The target is a nitroreductase from an unclassified Chloroflexota bacterium.

Target sequence: MKDSPRFPFILWRAISRLNRWMLSRYGSKSKAANKVLVLTTIGRKSGQPRSTPLQYEEVEGVYYVASARGTKADWYRNLVACPKVNVQVGDKHFSAVANPITDSGQIADFLELRLMRHPRFMSAMLRLEGLPPRYSRIDLEKFAERLAVVALPQECN

Starting minibinder: MSSEEIVSIAKRILKSFFRNAYSGEDVKFDTEEAIKYLRKALNDHPEKLDDDFKEAIEEVLSQLE

In silico complex, binder last:
């Protein structure tokens, strides 16, 4: 169910100063292709806002982020518990209902997109994470089983 | 001051940066130390790095500086 959820107003206000610092730190020196967003989730135990800088890809207005720890990352577990999140990209911030993507074929498609857009950087990073240098698509899908991807569609204004 | 050790340290720094940026973990990350070893690997031991790692080091340096 992905319909029309509202982003909590108080969560957005509480994180704006921290998010600007994180985005300035990570985003101001990145090439467009290595852009960083700040994802704010609600801590599932504390109820407090938690901000996480994440590299992303944008495809047709939808932002995608990935977890190298798969479903074990705290920000991922937080958004499963409370899917209404805030995203800050540059000077823009918006709410989204996070849509987890766990199908390894779709995660492999995301990895191929990042490899196509940043072949050398992403090849190095994936090799450091254990992807063999001359992988097949099957190898990539098996590697993708260890990851998680989340789609962050911008809610319309 | 082994070239293999310096390159291994640089690769570990790249992995830590990647995990910090992607997974948001509280991984200890000393920026000044990271810049030092990344530059040392790139400038002093470029023959130990393929083009992929050279570009990754340059990209991370541009983000840290």
């Amino acid at each position: 169910m992905k319909d029309s959820p509202r982003f909590p107003f108080i969560l957005w206000r509480a994180i704006s100063r921290l998010n600007r610092w994180m985005l300035s730190r990570y985003g101001s020196k990145s090439k467009a292709a290595n852009k960083v967003l700040v994802l704010t989730t609600i801590g599932r135990k504390s109820g407090q806002p938690r901000s996480t800088p994440l590299q992303y890809e944008e495809v047709e207005g939808v932002y995608y982020v990935a977890s190298a720890r798969g479903t074990k990352a705290d920000w991922y577990r937080n958004l499963v518990a409370c899917p209404k999140v805030n995203v800050q990209v540059g000077d823009k911030h918006f709410s989204a209902v996070a849509n987890p993507i766990t199908d390894s074929g779709q995660i492999a498609d995301f990895l191929e997109l990042r490899l196509m857009r940043h072949p050398r950087f992403m090849s190095a990073m994936l090799r450091l994470e254990g992807l063999p240098p001359r992988y097949s698509r099957i190898d990539l899908e098996k590697f993708a089983e260890r990851l998680a991807v989340v789609a962050l569609p911008q809610e319309c204004n | 001051m082994s070239s293999e050790e310096i390159v291994s340290i640089a690769k570990r720094i790249l992995k830590s940066f990647f995990r910090n940026a992607y997974s948001g973990e509280d991984v200890k990350f000393d920026t000044e130390e990271a810049i030092k070893y990344l530059r040392k690997a790139l400038n002093d031991h470029p023959e130990k790095l393929d083009d992929d790692f050279k570009e990754a080091i340059e990209e991370v340096l541009s983000q840290l500086e």

Every structure and outcome below reflects a computed view of the interface, not a laboratory measurement.

Judged against the starting sequence, the L14S and K15T variant had a far looser predicted hold on the target. In the binder's first helix, L14 had rested against target M125 and L128, and K15 had hydrogen-bonded to the L128 backbone. The variant could not be placed reliably. Losing a hydrophobic anchor was a plausible cause, but neither change was tested alone.

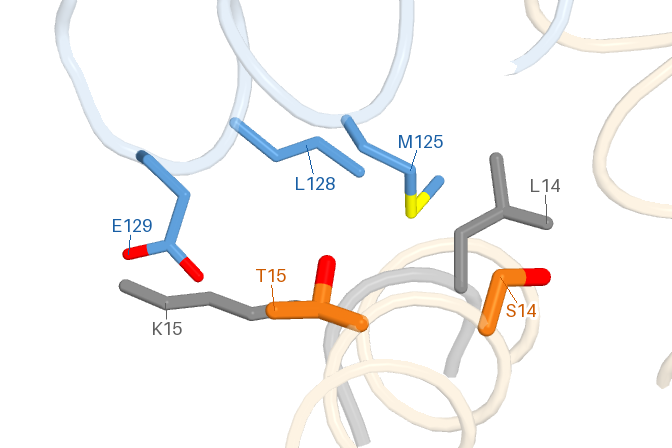
L14S and K15T beside target M125, L128 and E129, with old side chains gray, new ones orange and target residues blue. Only one of the repeated predictions is pictured each time, with dashes for its possible hydrogen bonds; the description keeps to bonds found in a majority of the models.

F18M with E59S amounted to a neutral change in the prediction. In the first helix, methionine kept phenylalanine's contact with target M125 and added F121. In the third, serine still touched target F121 and hydrogen-bonded to N34. Neither change was kept.

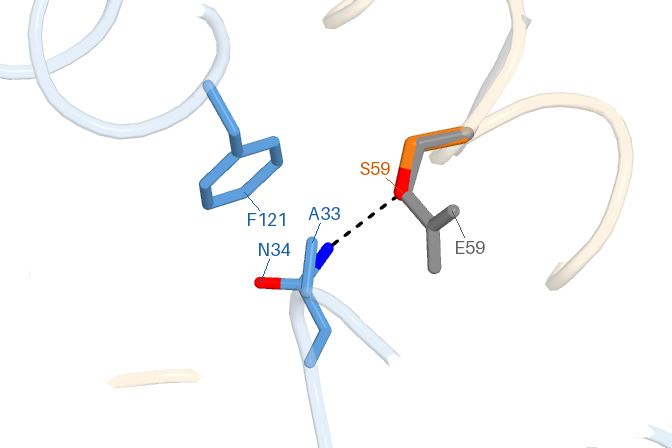
E59S near target N34 and F121, with the old binder laid onto the new pose.

With F18I and A21Q, predicted binding came out about equal to that of the parent sequence, the best design so far. Isoleucine also reached target F121 and M125, suggesting that position 18 accepted various hydrophobic shapes. Binder residue 21 lost its backbone hydrogen bond to target Q55, and binder Y22 left target R114, at no evident net cost. The parent sequence stood.

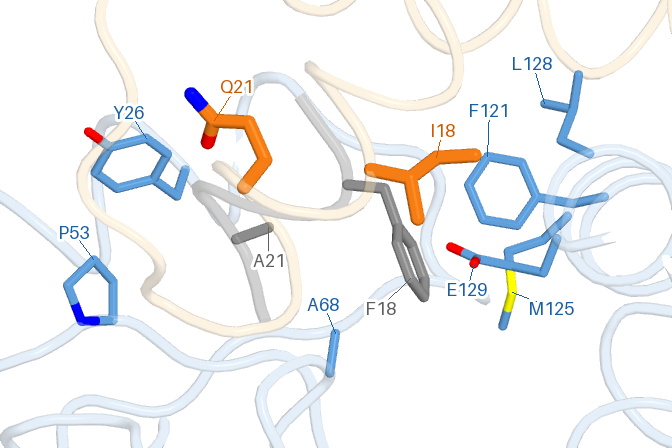
F18I and A21Q among target Y26, P53, F121 and M125.

The K15L variant looked like a better binder in the model and became the parent sequence. Lysine's hydrogen bond to the backbone of target L128 gave way to leucine packing against L128 and E129, and the binder shifted. Nonpolar contact probably suited this spot better.

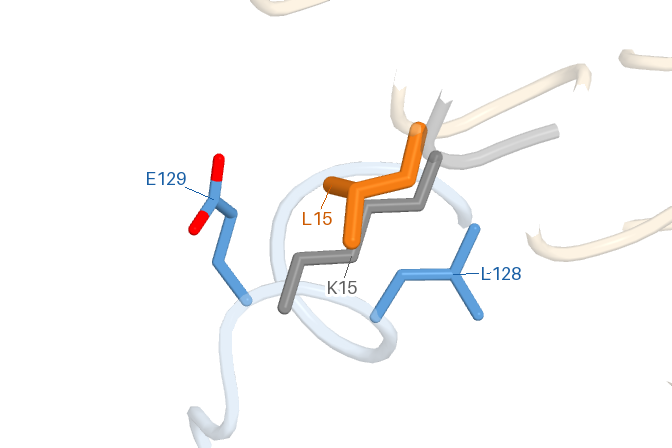
K15L beside target L128 and E129.

Following E25D, the target was predicted to be bound about as well as before, and the change was set aside. The shorter loop residue still touched target R69 but lost the salt bridge, which apparently contributed little.

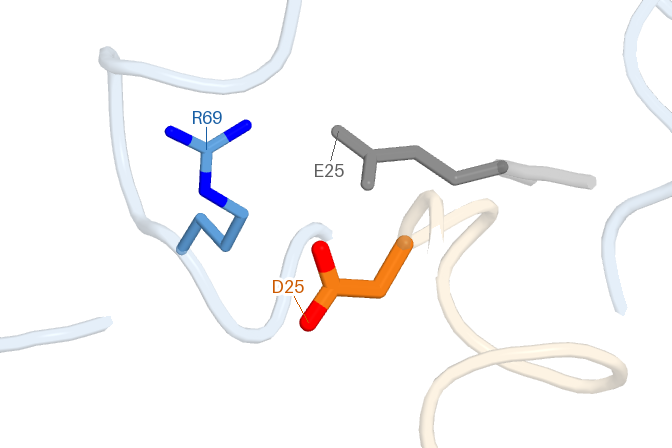
E25D beside target R69.

Changed by D26L and D51F, the binder was expected to bind far less strongly. The loop leucine found a new contact with target P53, while the third-helix phenylalanine lay against target R120, which aspartate had only grazed. The binder shifted, its Y22 left target Q55, and its E55 lost a salt bridge to R120. Removing two acids may have cost more than the packing repaid.

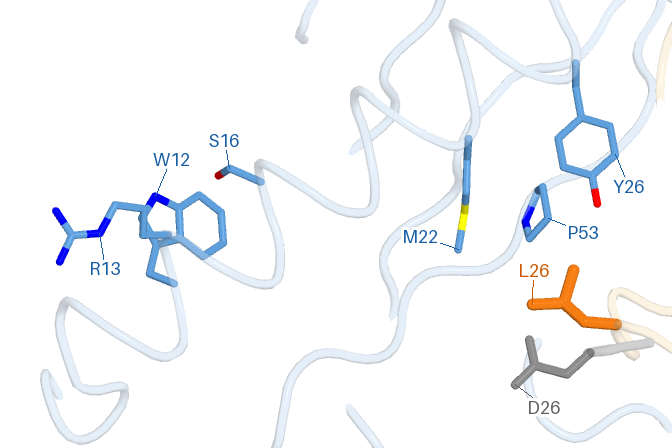
D26L near target M22, Y26 and P53.

Against the parent sequence, the N20R and E55K variant had a looser predicted hold. Arginine in the first helix gained a hydrogen bond to target Y26, while lysine in the third gave up the salt bridge to target R120. A positive charge beside that arginine may have hurt, though the two effects could not be separated.

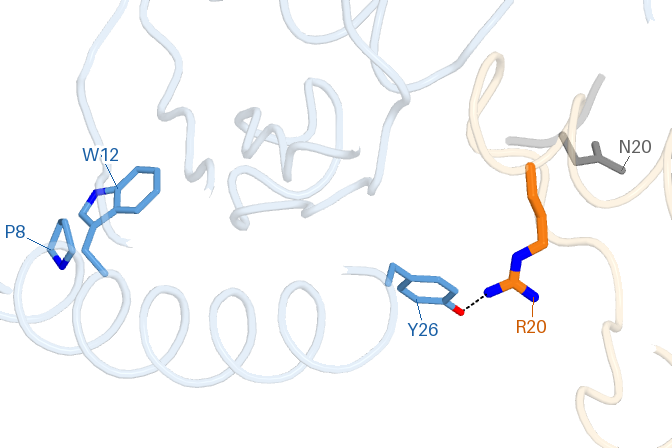
N20R near target P8, W12 and Y26.

F17W with E55G was a predicted improvement, and both entered the parent sequence. Tryptophan kept the first helix's contact with target F121 using a larger ring. Glycine surrendered the salt bridge to target R120, but the binder shifted, so that its E58 paired with R120 and its D51 gained a backbone hydrogen bond there. These contacts may have compensated; neither change could be credited alone.

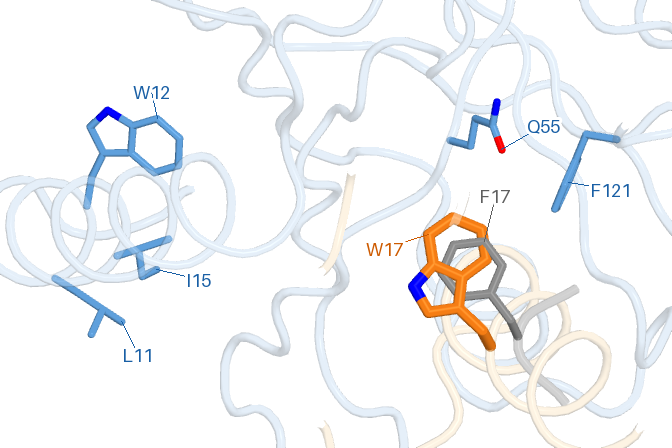
F17W among target W12, I15 and F121.

With S23E and F53L, computed binding came out weaker. At the end of the first helix, glutamate kept the backbone hydrogen bond to target W75 but touched A68 instead of R69. In the third helix, leucine scarcely reached the patch of target A124, R127 and L128 that phenylalanine had covered, and binder D52 lost its bonds to S123 and R127. An underfilled patch was a likely contributor.

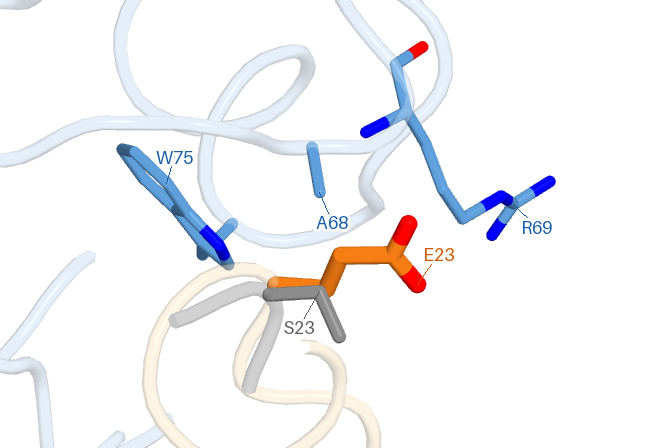
S23E beside target A68, R69 and W75.

The A56F variant looked like a far worse binder in the model. This third-helix alanine had touched only target F121, whereas the ring also reached A124, M125 and L128. However, binder L14 lost target M125, binder Y22 lost target R114, and binder D51 lost its salt bridge to R120. The added bulk probably disturbed the surrounding fit.

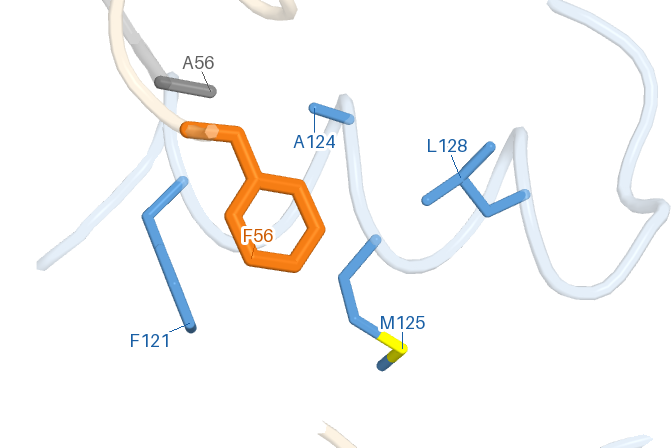
A56F among target F121, A124, M125 and L128.

Following D50Q, the target was expected to be bound about as well as by the parent sequence, which was retained. The loop residue traded its salt bridge with target R127 for a hydrogen bond, suggesting that a neutral polar partner sufficed.

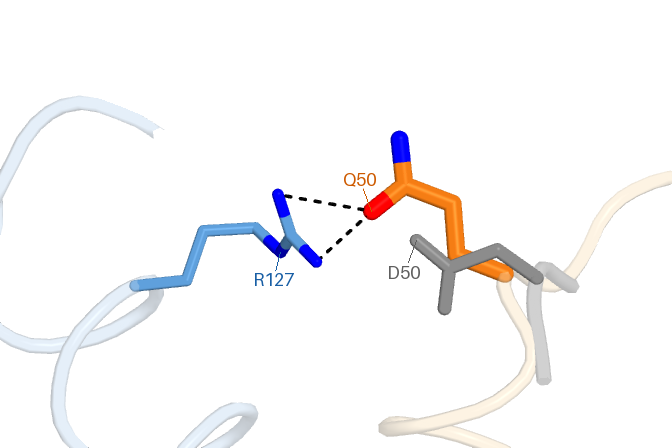
D50Q beside target R127.

Changed by D51E, the binder was predicted to bind more strongly, and this variant became the parent sequence. Both acids made a salt bridge and a backbone hydrogen bond with target R120, so the contacts did not explain the gain.

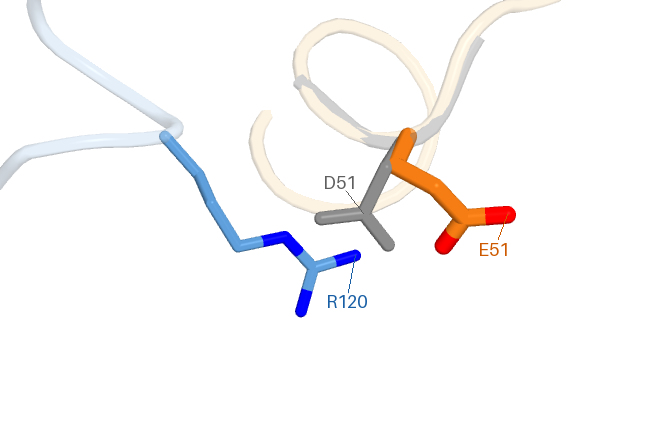
D51E beside target R120.

Judged against that parent sequence, the F53Q variant had a far looser modelled grip. Glutamine only brushed target A124 and R127 and lost L128. This single change supported the inference that the patch needed a large nonpolar side chain.

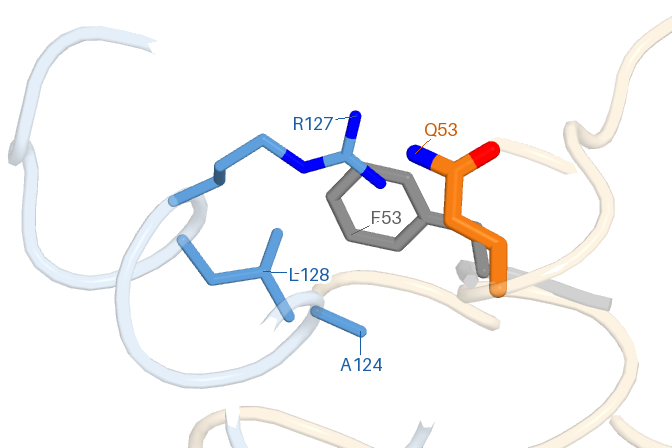
F53Q beside target A124, R127 and L128.

F53Y with Q63E was a large predicted setback. Tyrosine preserved the contacts with target A124, R127 and L128, while residue 63, farther along the third helix, lost its hydrogen bond to target N34. That loss, the added charge or a hydroxyl in nonpolar surroundings could have been responsible.

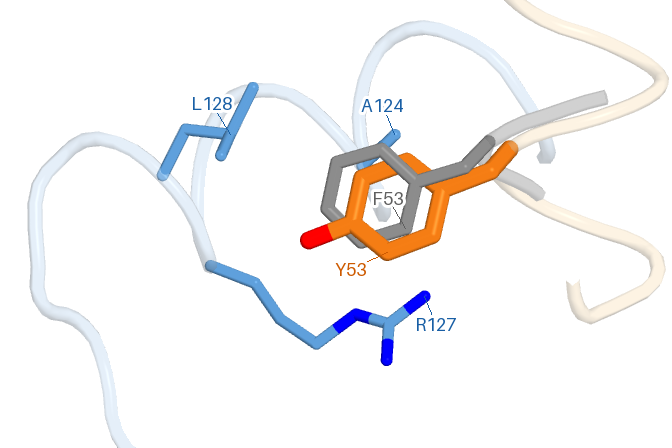
F53Y beside target A124, R127 and L128.

With Y22L, predicted binding came out far weaker. The first-helix tyrosine had lain against target Q55, R114 and F121, whereas leucine settled on A66 and A68. Although binder E25 gained a salt bridge to target R69, the smaller side chain apparently could not replace the ring's reach.

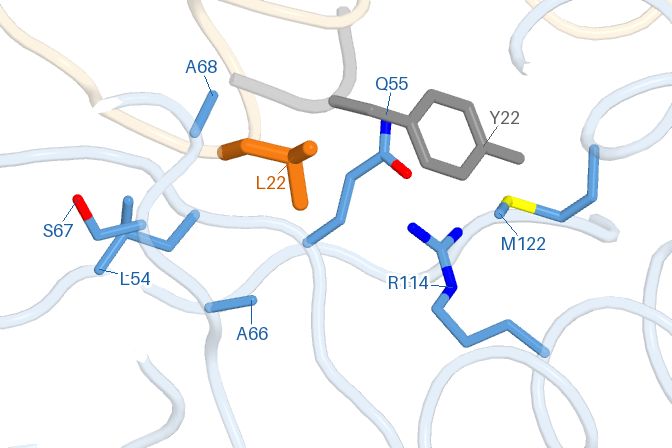
Y22L among target Q55, A66, A68 and R114.

The D50A variant looked like a worse binder in the prediction. Alanine lost the salt bridge to target R127, and backbone hydrogen bonds from binder A21 to target Q55 and binder E51 to target R120 also disappeared. Together with D50Q, this suggested that position 50 needed polarity more than charge.

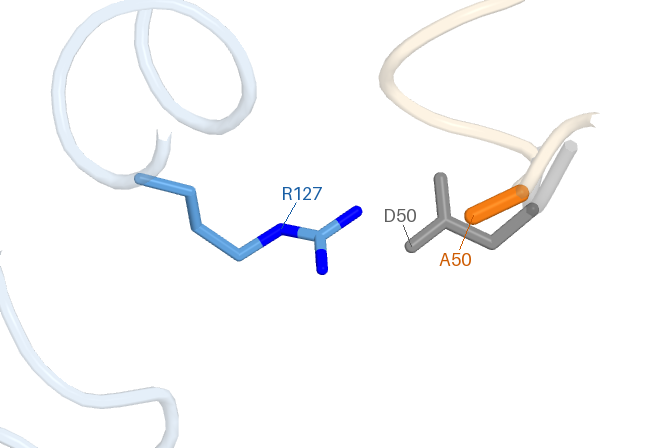
D50A beside target R127.

Following S23G, the target was predicted to be bound less well. Serine had touched target S67 and hydrogen-bonded to the A68 backbone and, through its own backbone, to W75. Glycine made only glancing contacts, perhaps because it lacked the hydroxyl and loosened the helix end.

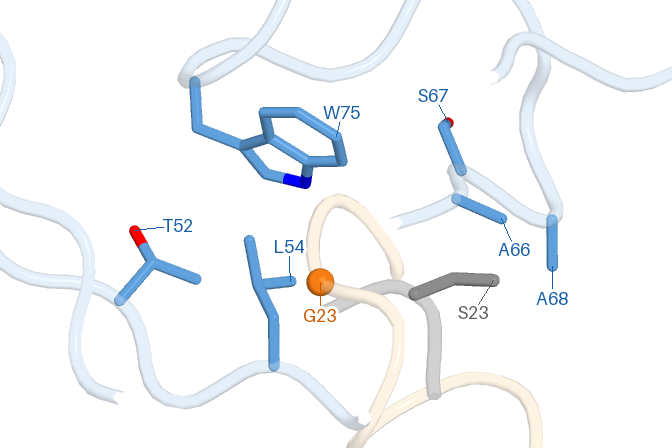
S23G near target S67, A68 and W75.

Changed by N20A and G55E, the binder was expected to bind more strongly, and both changes were kept. Alanine lightly touched target P53, as asparagine had, and also L18. The restored glutamate lay against target R120. The binder shifted, bringing its L14 onto target L128 and its D52 onto target A124, while its E51 lost the backbone hydrogen bond. Both new residues favor helices, which may have helped, but their effects were not isolated.

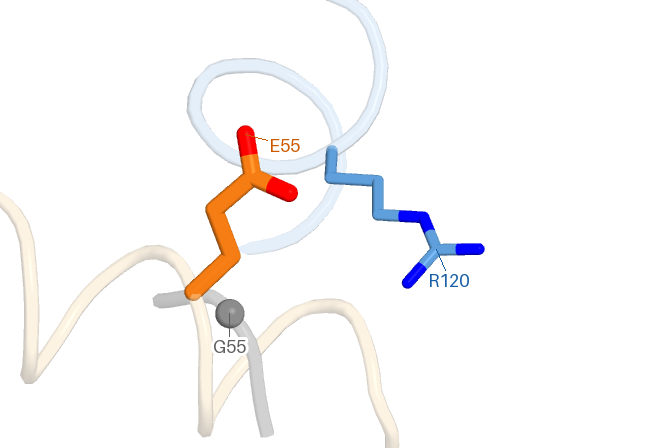
G55E beside target R120.

This variant was the best overall, with a confidently modelled interface and far better predicted binding than the start, from which it differed by K15L, F17W, N20A and D51E.

Final sequence: MSSEEIVSIAKRILLSWFRAAYSGEDVKFDTEEAIKYLRKALNDHPEKLDEDFKEAIEEVLSQLE

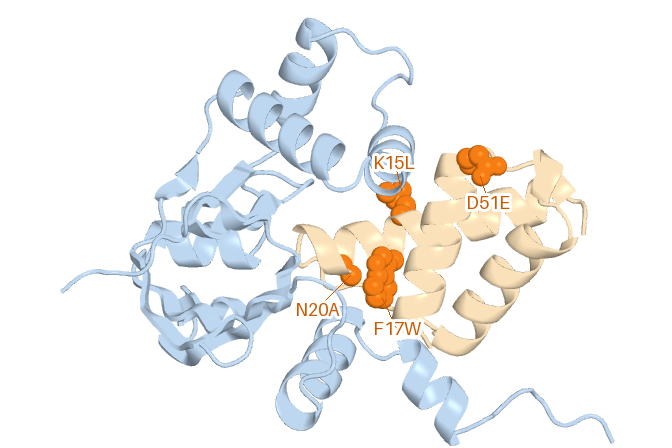
The final complex, with the target pale blue, the binder pale orange and side chains that differ from the start as orange spheres.

The predictions favored a binder that covered the target helix bearing F121, A124, M125 and L128 with hydrophobic side chains: leucines at binder positions 14 and 15, a sizeable nonpolar residue at 18, phenylalanine at 53 and a small alanine at 56. Around these, they favored acidic or polar partners for the target's arginines, with binder E51 at target R120, and binder D52 and a hydrogen-bonding residue 50 at target R127. At the end of the first helix, binder Y22 reached target Q55, R114 and F121, while binder S23 supplied hydrogen bonds to target A68 and W75.

The predictions disfavored bulk at binder position 56, loss of the ring at 22 or 53, glycine at 23 and alanine at 50. Serine at 14, phenylalanine at 51, tyrosine at 53 and lysine at 55 were also suspect, although each was tried only alongside another change.